# Changing a minibinder against a Hexamita inflata leucine-rich repeat protein

The target is a leucine-rich repeat domain superfamily protein from Hexamita inflata.

Target sequence: MTCYKNALNSFTYRHDGSSFSESVLNQFGDYNFSRLNLEQFNVNDLHLNVLRLNLSHNNIFELNFVYCFPNIRVLNILDTLITDFECLKYLQKLRMLFVDEKYFDAVVQILGTDKRKRKIWINGKKLVI

Starting binder: MSRIEIIISLKIQILKKQIAVQPLVEKANKARAELKKLIDEGADNKEIIKKANELKKLDKKVDKRNDKITDLAIELQEEKEELAKE

Folding the sequences together gives this model.
Amino acid sequence: MTCYKNALNSFTYRHDGSSFSESVLNQFGDYNFSRLNLEQFNVNDLHLNVLRLNLSHNNIFELNFVYCFPNIRVLNILDTLITDFECLKYLQKLRMLFVDEKYFDAVVQILGTDKRKRKIWINGKKLVI
Amino acid sequence: MSRIEIIISLKIQILKKQIAVQPLVEKANKARAELKKLIDEGADNKEIIKKANELKKLDKKVDKRNDKITDLAIELQEEKEELAKE
Repeated sequence: MTCYKNALNSFTYRHDGSSFSESVLNQFGDYNFSRLNLEQFNVNDLHLNVLRLNLSHNNIFELNFVYCFPNIRVLNILDTLITDFECLKYLQKLRMLFVDEKYFDAVVQILGTDKRKRKIWINGKKLVI
Repeated sequence: MSRIEIIISLKIQILKKQIAVQPLVEKANKARAELKKLIDEGADNKEIIKKANELKKLDKKVDKRNDKITDLAIELQEEKEELAKE
């Protein structure tokens, strides 16, 4: 739980200057920040307890925050302003991803550069890459 | 079993496994905090290595449990998608 509290203290977001606490659905490593009008998602520490992260339907444009969440299994970045997905290859435990369909092929290419084949679901489609 | 019954069963299985892994997660978190304390205090290297190995084993067990939960979560998502087509 110590790492968990630090994650909350590290999050900064919202264009109106407000911050959001862990009371946004956080049960068993599930963090849901969907549809919060976020323009940035700044993370200062390593957060090992985050397993599923939903940032969908926000105006965030950087994906480098994933370096702080090495244990993510499920990531939802649908309907965001992210256009550079290179960071995704560092998520060694990723099993399920939701991303805008126009980036599907690019994401498959990036994740397919791993030396080990892995089974992953992208937008509900099972792939072995 | 009907698709709705399969979905309910998967949700129950996931919840049971999430609850069951929490004591192991807590044990891993305690070991991690103790390791940090040993390092900060400049403890003997053998003591630090022993605690680090304990933590590594605990983290591996937690990862295994979380991977099995993720398998069920993926199966649940697939069943929800099939239900939406019906």

All structures and outcomes here are computed, and none has been tested by experiment.

## R to M at position 32

In the binder's first helix, R32 rests against target L48. Can uncharged methionine take its place?

The mutant comes out far behind in the prediction, with no reliable binding pose. Methionine should suit a leucine neighbor, so this contact alone does not explain the loss.

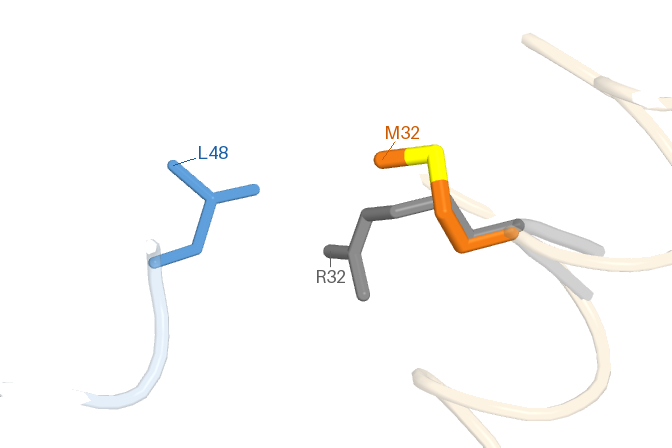
R to M at position 32, overlaid on the parent's pose near target L48, with the old side chain gray, the new one orange and target residues blue. Only one of the repeated predictions is pictured each time, with dashes for its possible hydrogen bonds; some don't hold up in repeat predictions, and the text doesn't count them.

## D to R at position 71

Binder D71, in the second helix, forms a salt bridge with target R95. What does reversing its charge do?

Predicted affinity falls sharply, and the binder cannot be placed with confidence. An attraction has probably become a repulsion between two arginines.

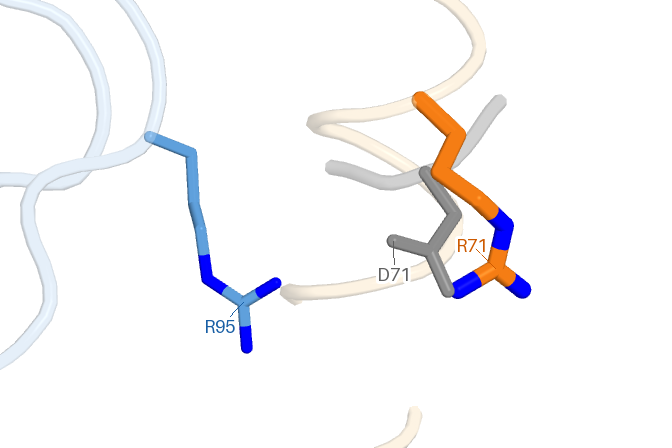
D to R at position 71, beside target R95.

## T to Y at position 70

Binder T70 lies against R73 and R95, both in target loops. How does tyrosine fare here?

It comes out far behind in the prediction, without a dependable pose. The ring may be too bulky for the space by these arginines.

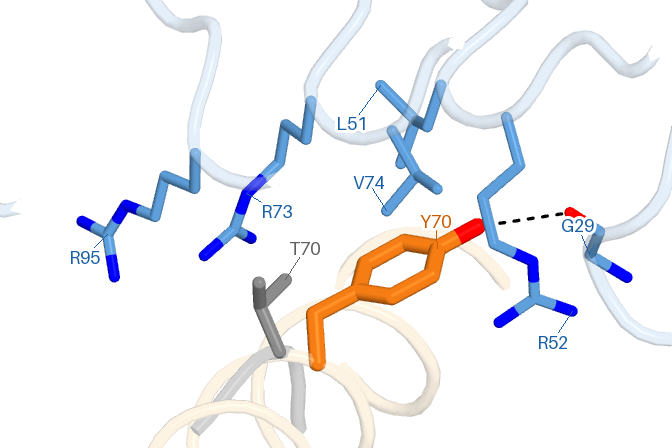
T to Y at position 70, with target residues including L51, R52, R73 and R95.

## D to N at position 67

Binder D67 makes a salt bridge with target R73. Does a neutral side chain of similar shape serve as well?

Predicted affinity falls, and the pose becomes uncertain. Since the size hardly changes, the negative charge is probably what matters.

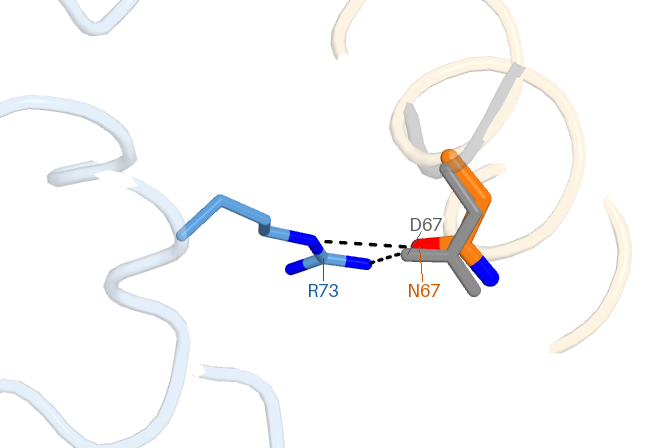
D to N at position 67, beside target R73.

## N to Y at position 66

Binder N66, in the second helix, touches target L51. What happens with an aromatic ring here?

Predicted affinity rises sharply, and this mutant becomes the parent. Y66 contacts both L51 and R73 of the target, while binder Q18 gains a hydrogen bond to target R52. The broad ring likely covers the leucine and the arginine's flank better than asparagine can.

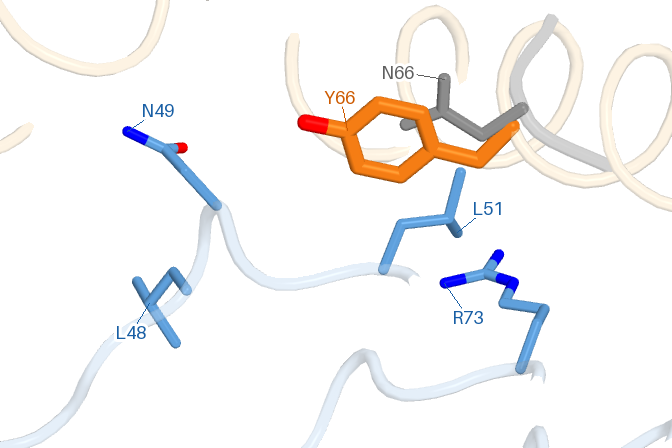
N to Y at position 66, with target L48, N49, L51 and R73.

## Y to L at position 66

The parent's Y66 spans target L51 and R73. Can leucine do the same job?

The mutant comes out far behind in the prediction, with no trustworthy pose. Hydrophobicity alone seems insufficient, and tyrosine's reach, flat face or hydroxyl may be needed.

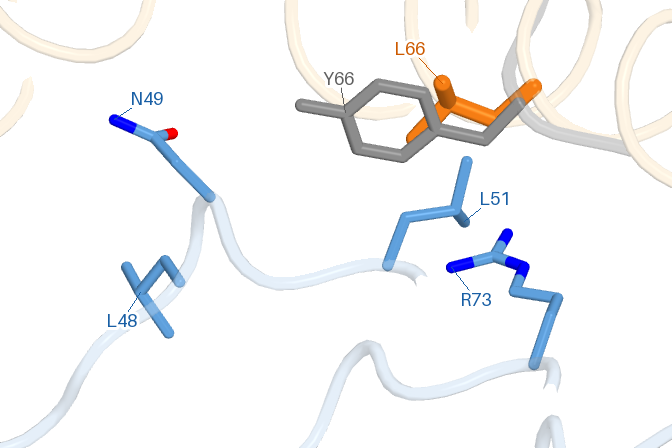
Y to L at position 66, overlaid on the parent's pose near target L48, N49, L51 and R73.

## E to G at position 78

In the parent, E78 of the second helix forms a salt bridge with target K126. What follows from removing the side chain?

Predicted affinity is about the same, and the parent stays. G78 makes no lasting target contact, and binder Q18 loses its hydrogen bond to target R52. Neither interaction appears essential.

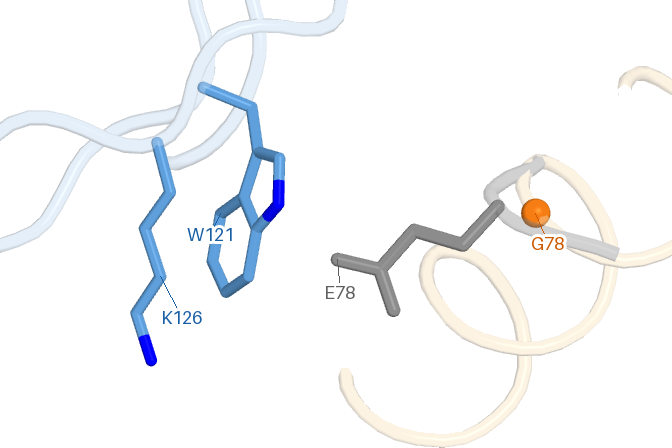
E to G at position 78, near target W121 and K126.

## L to D at position 15

Binder L15, in the first helix, sits against F28 in a target loop. How does aspartate compare?

It comes out behind in the prediction. D15 has no consistent contact with the target, probably because a short, charged group is a poor partner for a phenyl ring.

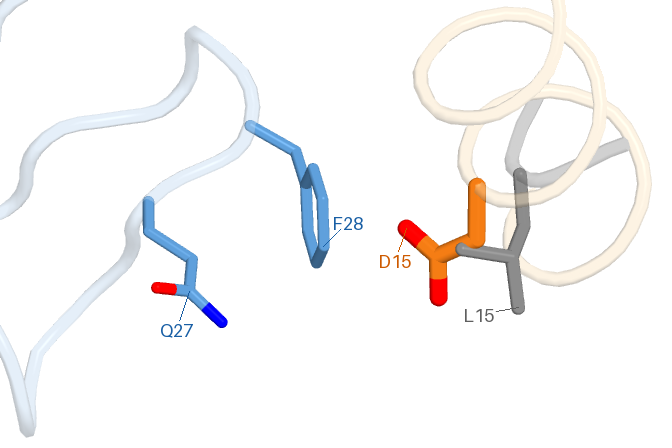
L to D at position 15, near target Q27 and F28.

## D to H at position 63

Binder D63, in the second helix, forms salt bridges with target R73 and K93, plus a backbone hydrogen bond with that arginine. Can histidine substitute?

Predicted affinity falls steeply, and no reliable pose emerges. Histidine is larger and lacks the negative charge, so it likely cannot hold the two basic residues.

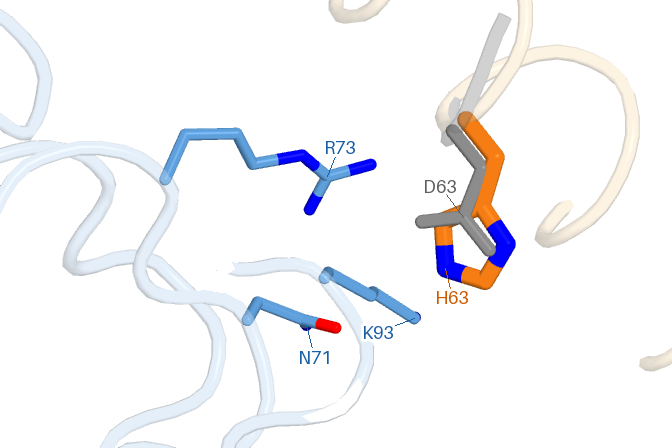
D to H at position 63, overlaid on the parent's pose near target N71, R73 and K93.

## A to E at position 73

Binder A73, in the second helix, only grazes target M96. What does a longer, acidic side chain do?

The mutant comes out ahead in the prediction and becomes the parent. E73 lies against target R52 and forms a salt bridge with it. That pairing apparently outweighs three lost binder contacts: Q18 with target R52, T70 with target R73, and I74 with target R95.

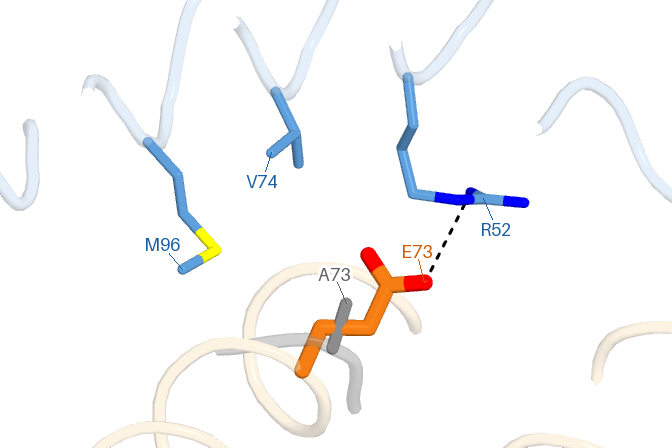
A to E at position 73, with target R52, V74 and M96.

## D to Y at position 71

Binder D71 still pairs with target R95. Can a tyrosine ring replace that salt bridge?

Predicted affinity falls a long way, leaving no confident placement. Tyrosine and arginine both remove the acid and add bulk, which suggests that this position needs a compact negative group.

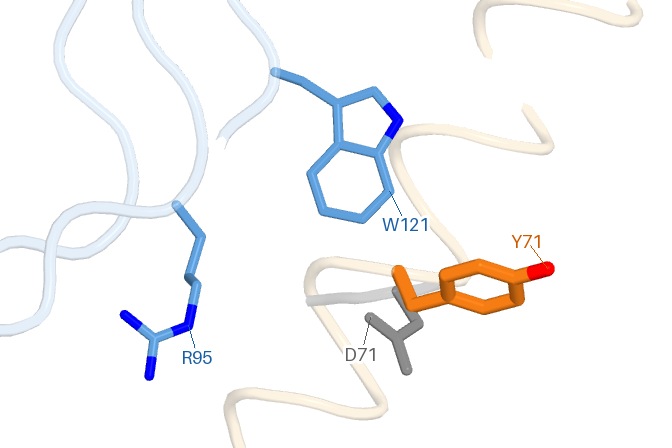
D to Y at position 71, near target R95 and W121.

## Q to D at position 77

Binder Q77, in the second helix, lies across M96, F98 and W121 on the target's strands. How does an acid fare here?

The mutant comes out far behind in the prediction. D77 reaches only M96 of the three. Binder E78 loses its salt bridge to target K126, although binder T70 regains contact with target R73. Aspartate is probably too short and too charged for this largely nonpolar patch.

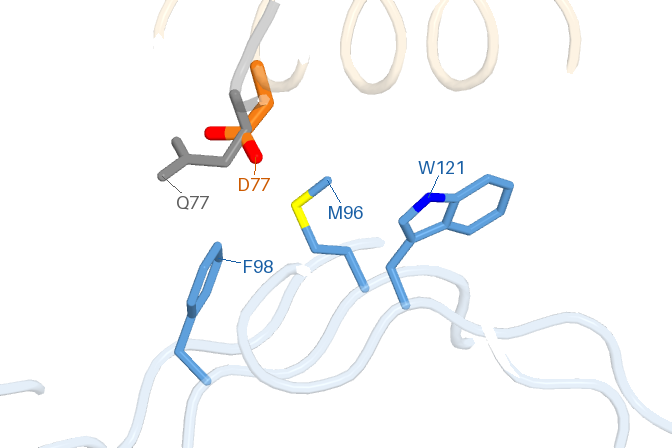
Q to D at position 77, with target M96, F98 and W121.

## Q to D at position 18

Binder Q18 rests on target F28. What does the same substitution do in the first helix?

The mutant comes out about level in the prediction and is not kept. D18 still touches target F28 and adds a salt bridge to target R52. The bridge may add little because binder E73 already pairs with that arginine.

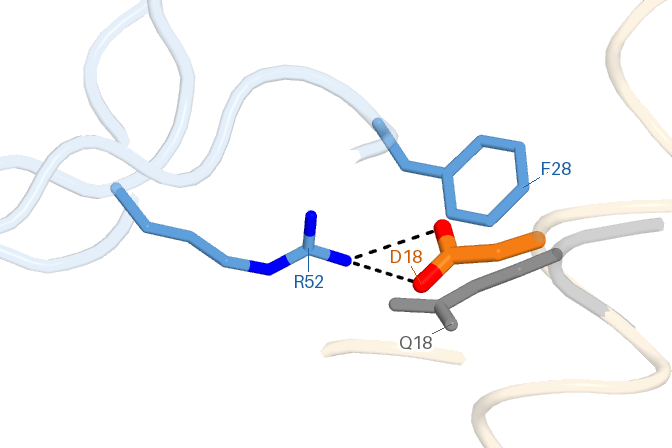
Q to D at position 18, with target F28 and R52.

## D to Y at position 67

In this parent, D67 forms salt bridges with both target R73 and R95. Is tyrosine an alternative?

Predicted affinity falls sharply, and the binder has no dependable pose. As with asparagine, the missing charge is the likely cause, perhaps compounded by crowding.

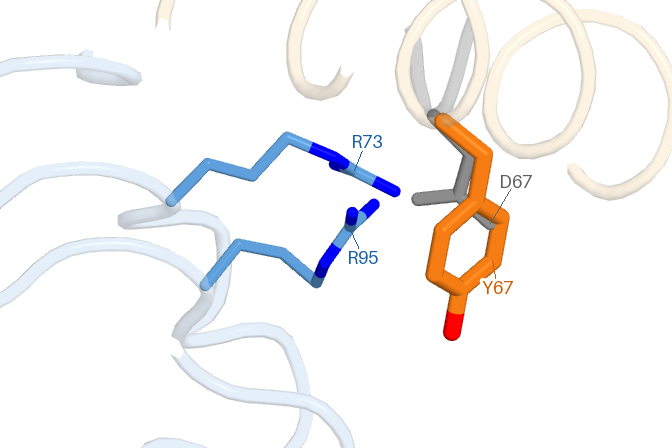
D to Y at position 67, overlaid on the parent's pose near target R73 and R95.

## E to L at position 78

Binder E78 pairs with target K126. What if it becomes hydrophobic?

The mutant comes out behind in the prediction. L78 merely brushes target W121, and binder Q77 loses contact with that tryptophan, while binder T70 regains target R73. Glycine was tolerated in an earlier parent, so disturbed packing around W121 is a likelier cause than the lost salt bridge alone.

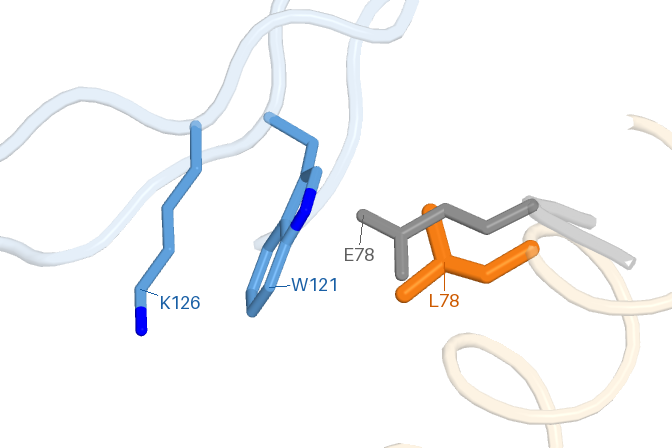
E to L at position 78, near target W121 and K126.

## T to D at position 70

The parent's T70 touches target R95. How does aspartate compare with threonine?

Predicted affinity rises, making this mutant the parent. D70 lies against target R73 and R95 and forms salt bridges with both. Binder D67 gives up its bridge to target R95, and binder E73 no longer packs against target R52. A small acid seems to complement the two arginines without the bulk of tyrosine.

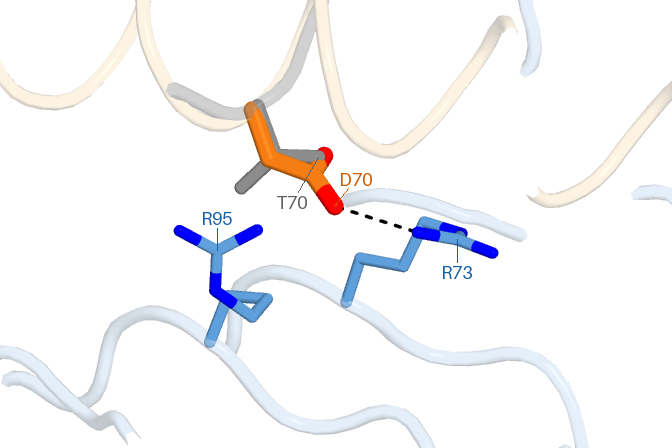
T to D at position 70, with target R73 and R95.

## Q to L at position 77

Binder Q77 still covers target M96, F98 and W121. Does leucine suit these neighbors?

Predicted affinity falls. L77 touches the same three residues, so the contacts do not account for the difference. Given the aspartate result too, glutamine's length and neutral polar tip may both matter.

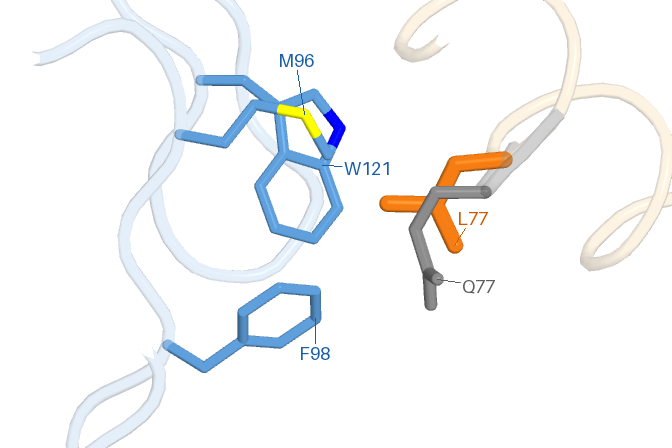
Q to L at position 77, with target M96, F98 and W121.

## E to V at position 81

Binder E81, late in the second helix, only skims target W121 and G124. What does valine change?

Predicted affinity holds roughly steady, and the parent stays. V81 makes no lasting target contact, suggesting that this position lies at the fringe of the interface.

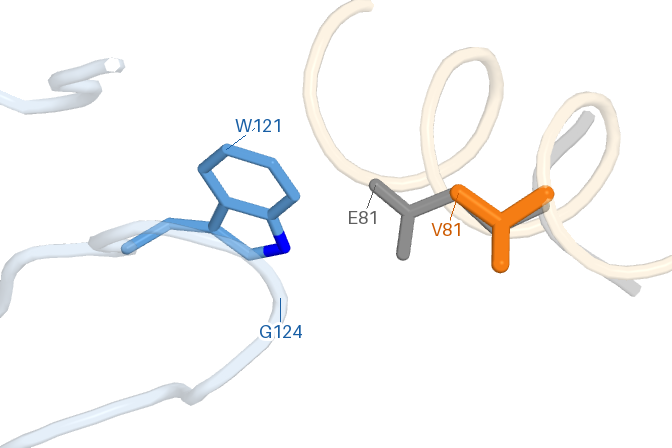
E to V at position 81, near target W121 and G124.

## What this target wants from a binder

The best design carries N to Y at position 66, A to E at position 73 and T to D at position 70. It comes out far ahead of the start in the prediction, with a confidently modelled interface.

Final binder: MSRIEIIISLKIQILKKQIAVQPLVEKANKARAELKKLIDEGADNKEIIKKANELKKLDKKVDKRYDKIDDLEIELQEEKEELAKE

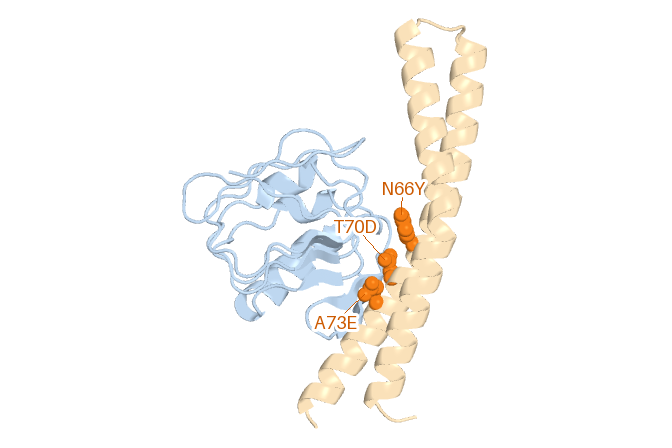
The final complex, with the target pale blue, the binder pale orange and the side chains that differ from the start as orange spheres.

The predictions favor compact acids along the binder's second helix: D63, D67, D70 and D71 face the target's basic cluster of R73, K93 and R95. Binder Y66 adds an aromatic surface against target L51 and R73. Glutamate at binder position 73 is favored too, though it is not among the final model's main contacts.

Further along, binder I74 meets target M96 and W121, and Q77 covers these and target F98, with glutamine preferred to aspartate or leucine. In the first helix, the predictions favor keeping nonpolar L15 on target F28, alongside binder Q18 and Q22, and keeping binder R32 by target L48.

They disfavor removing the charge at binder positions 63, 67 or 71, placing tyrosine at 67, 70 or 71, and placing leucine at 66 or 78. Binder positions 18 and 81 look more forgiving, and 78 tolerates glycine.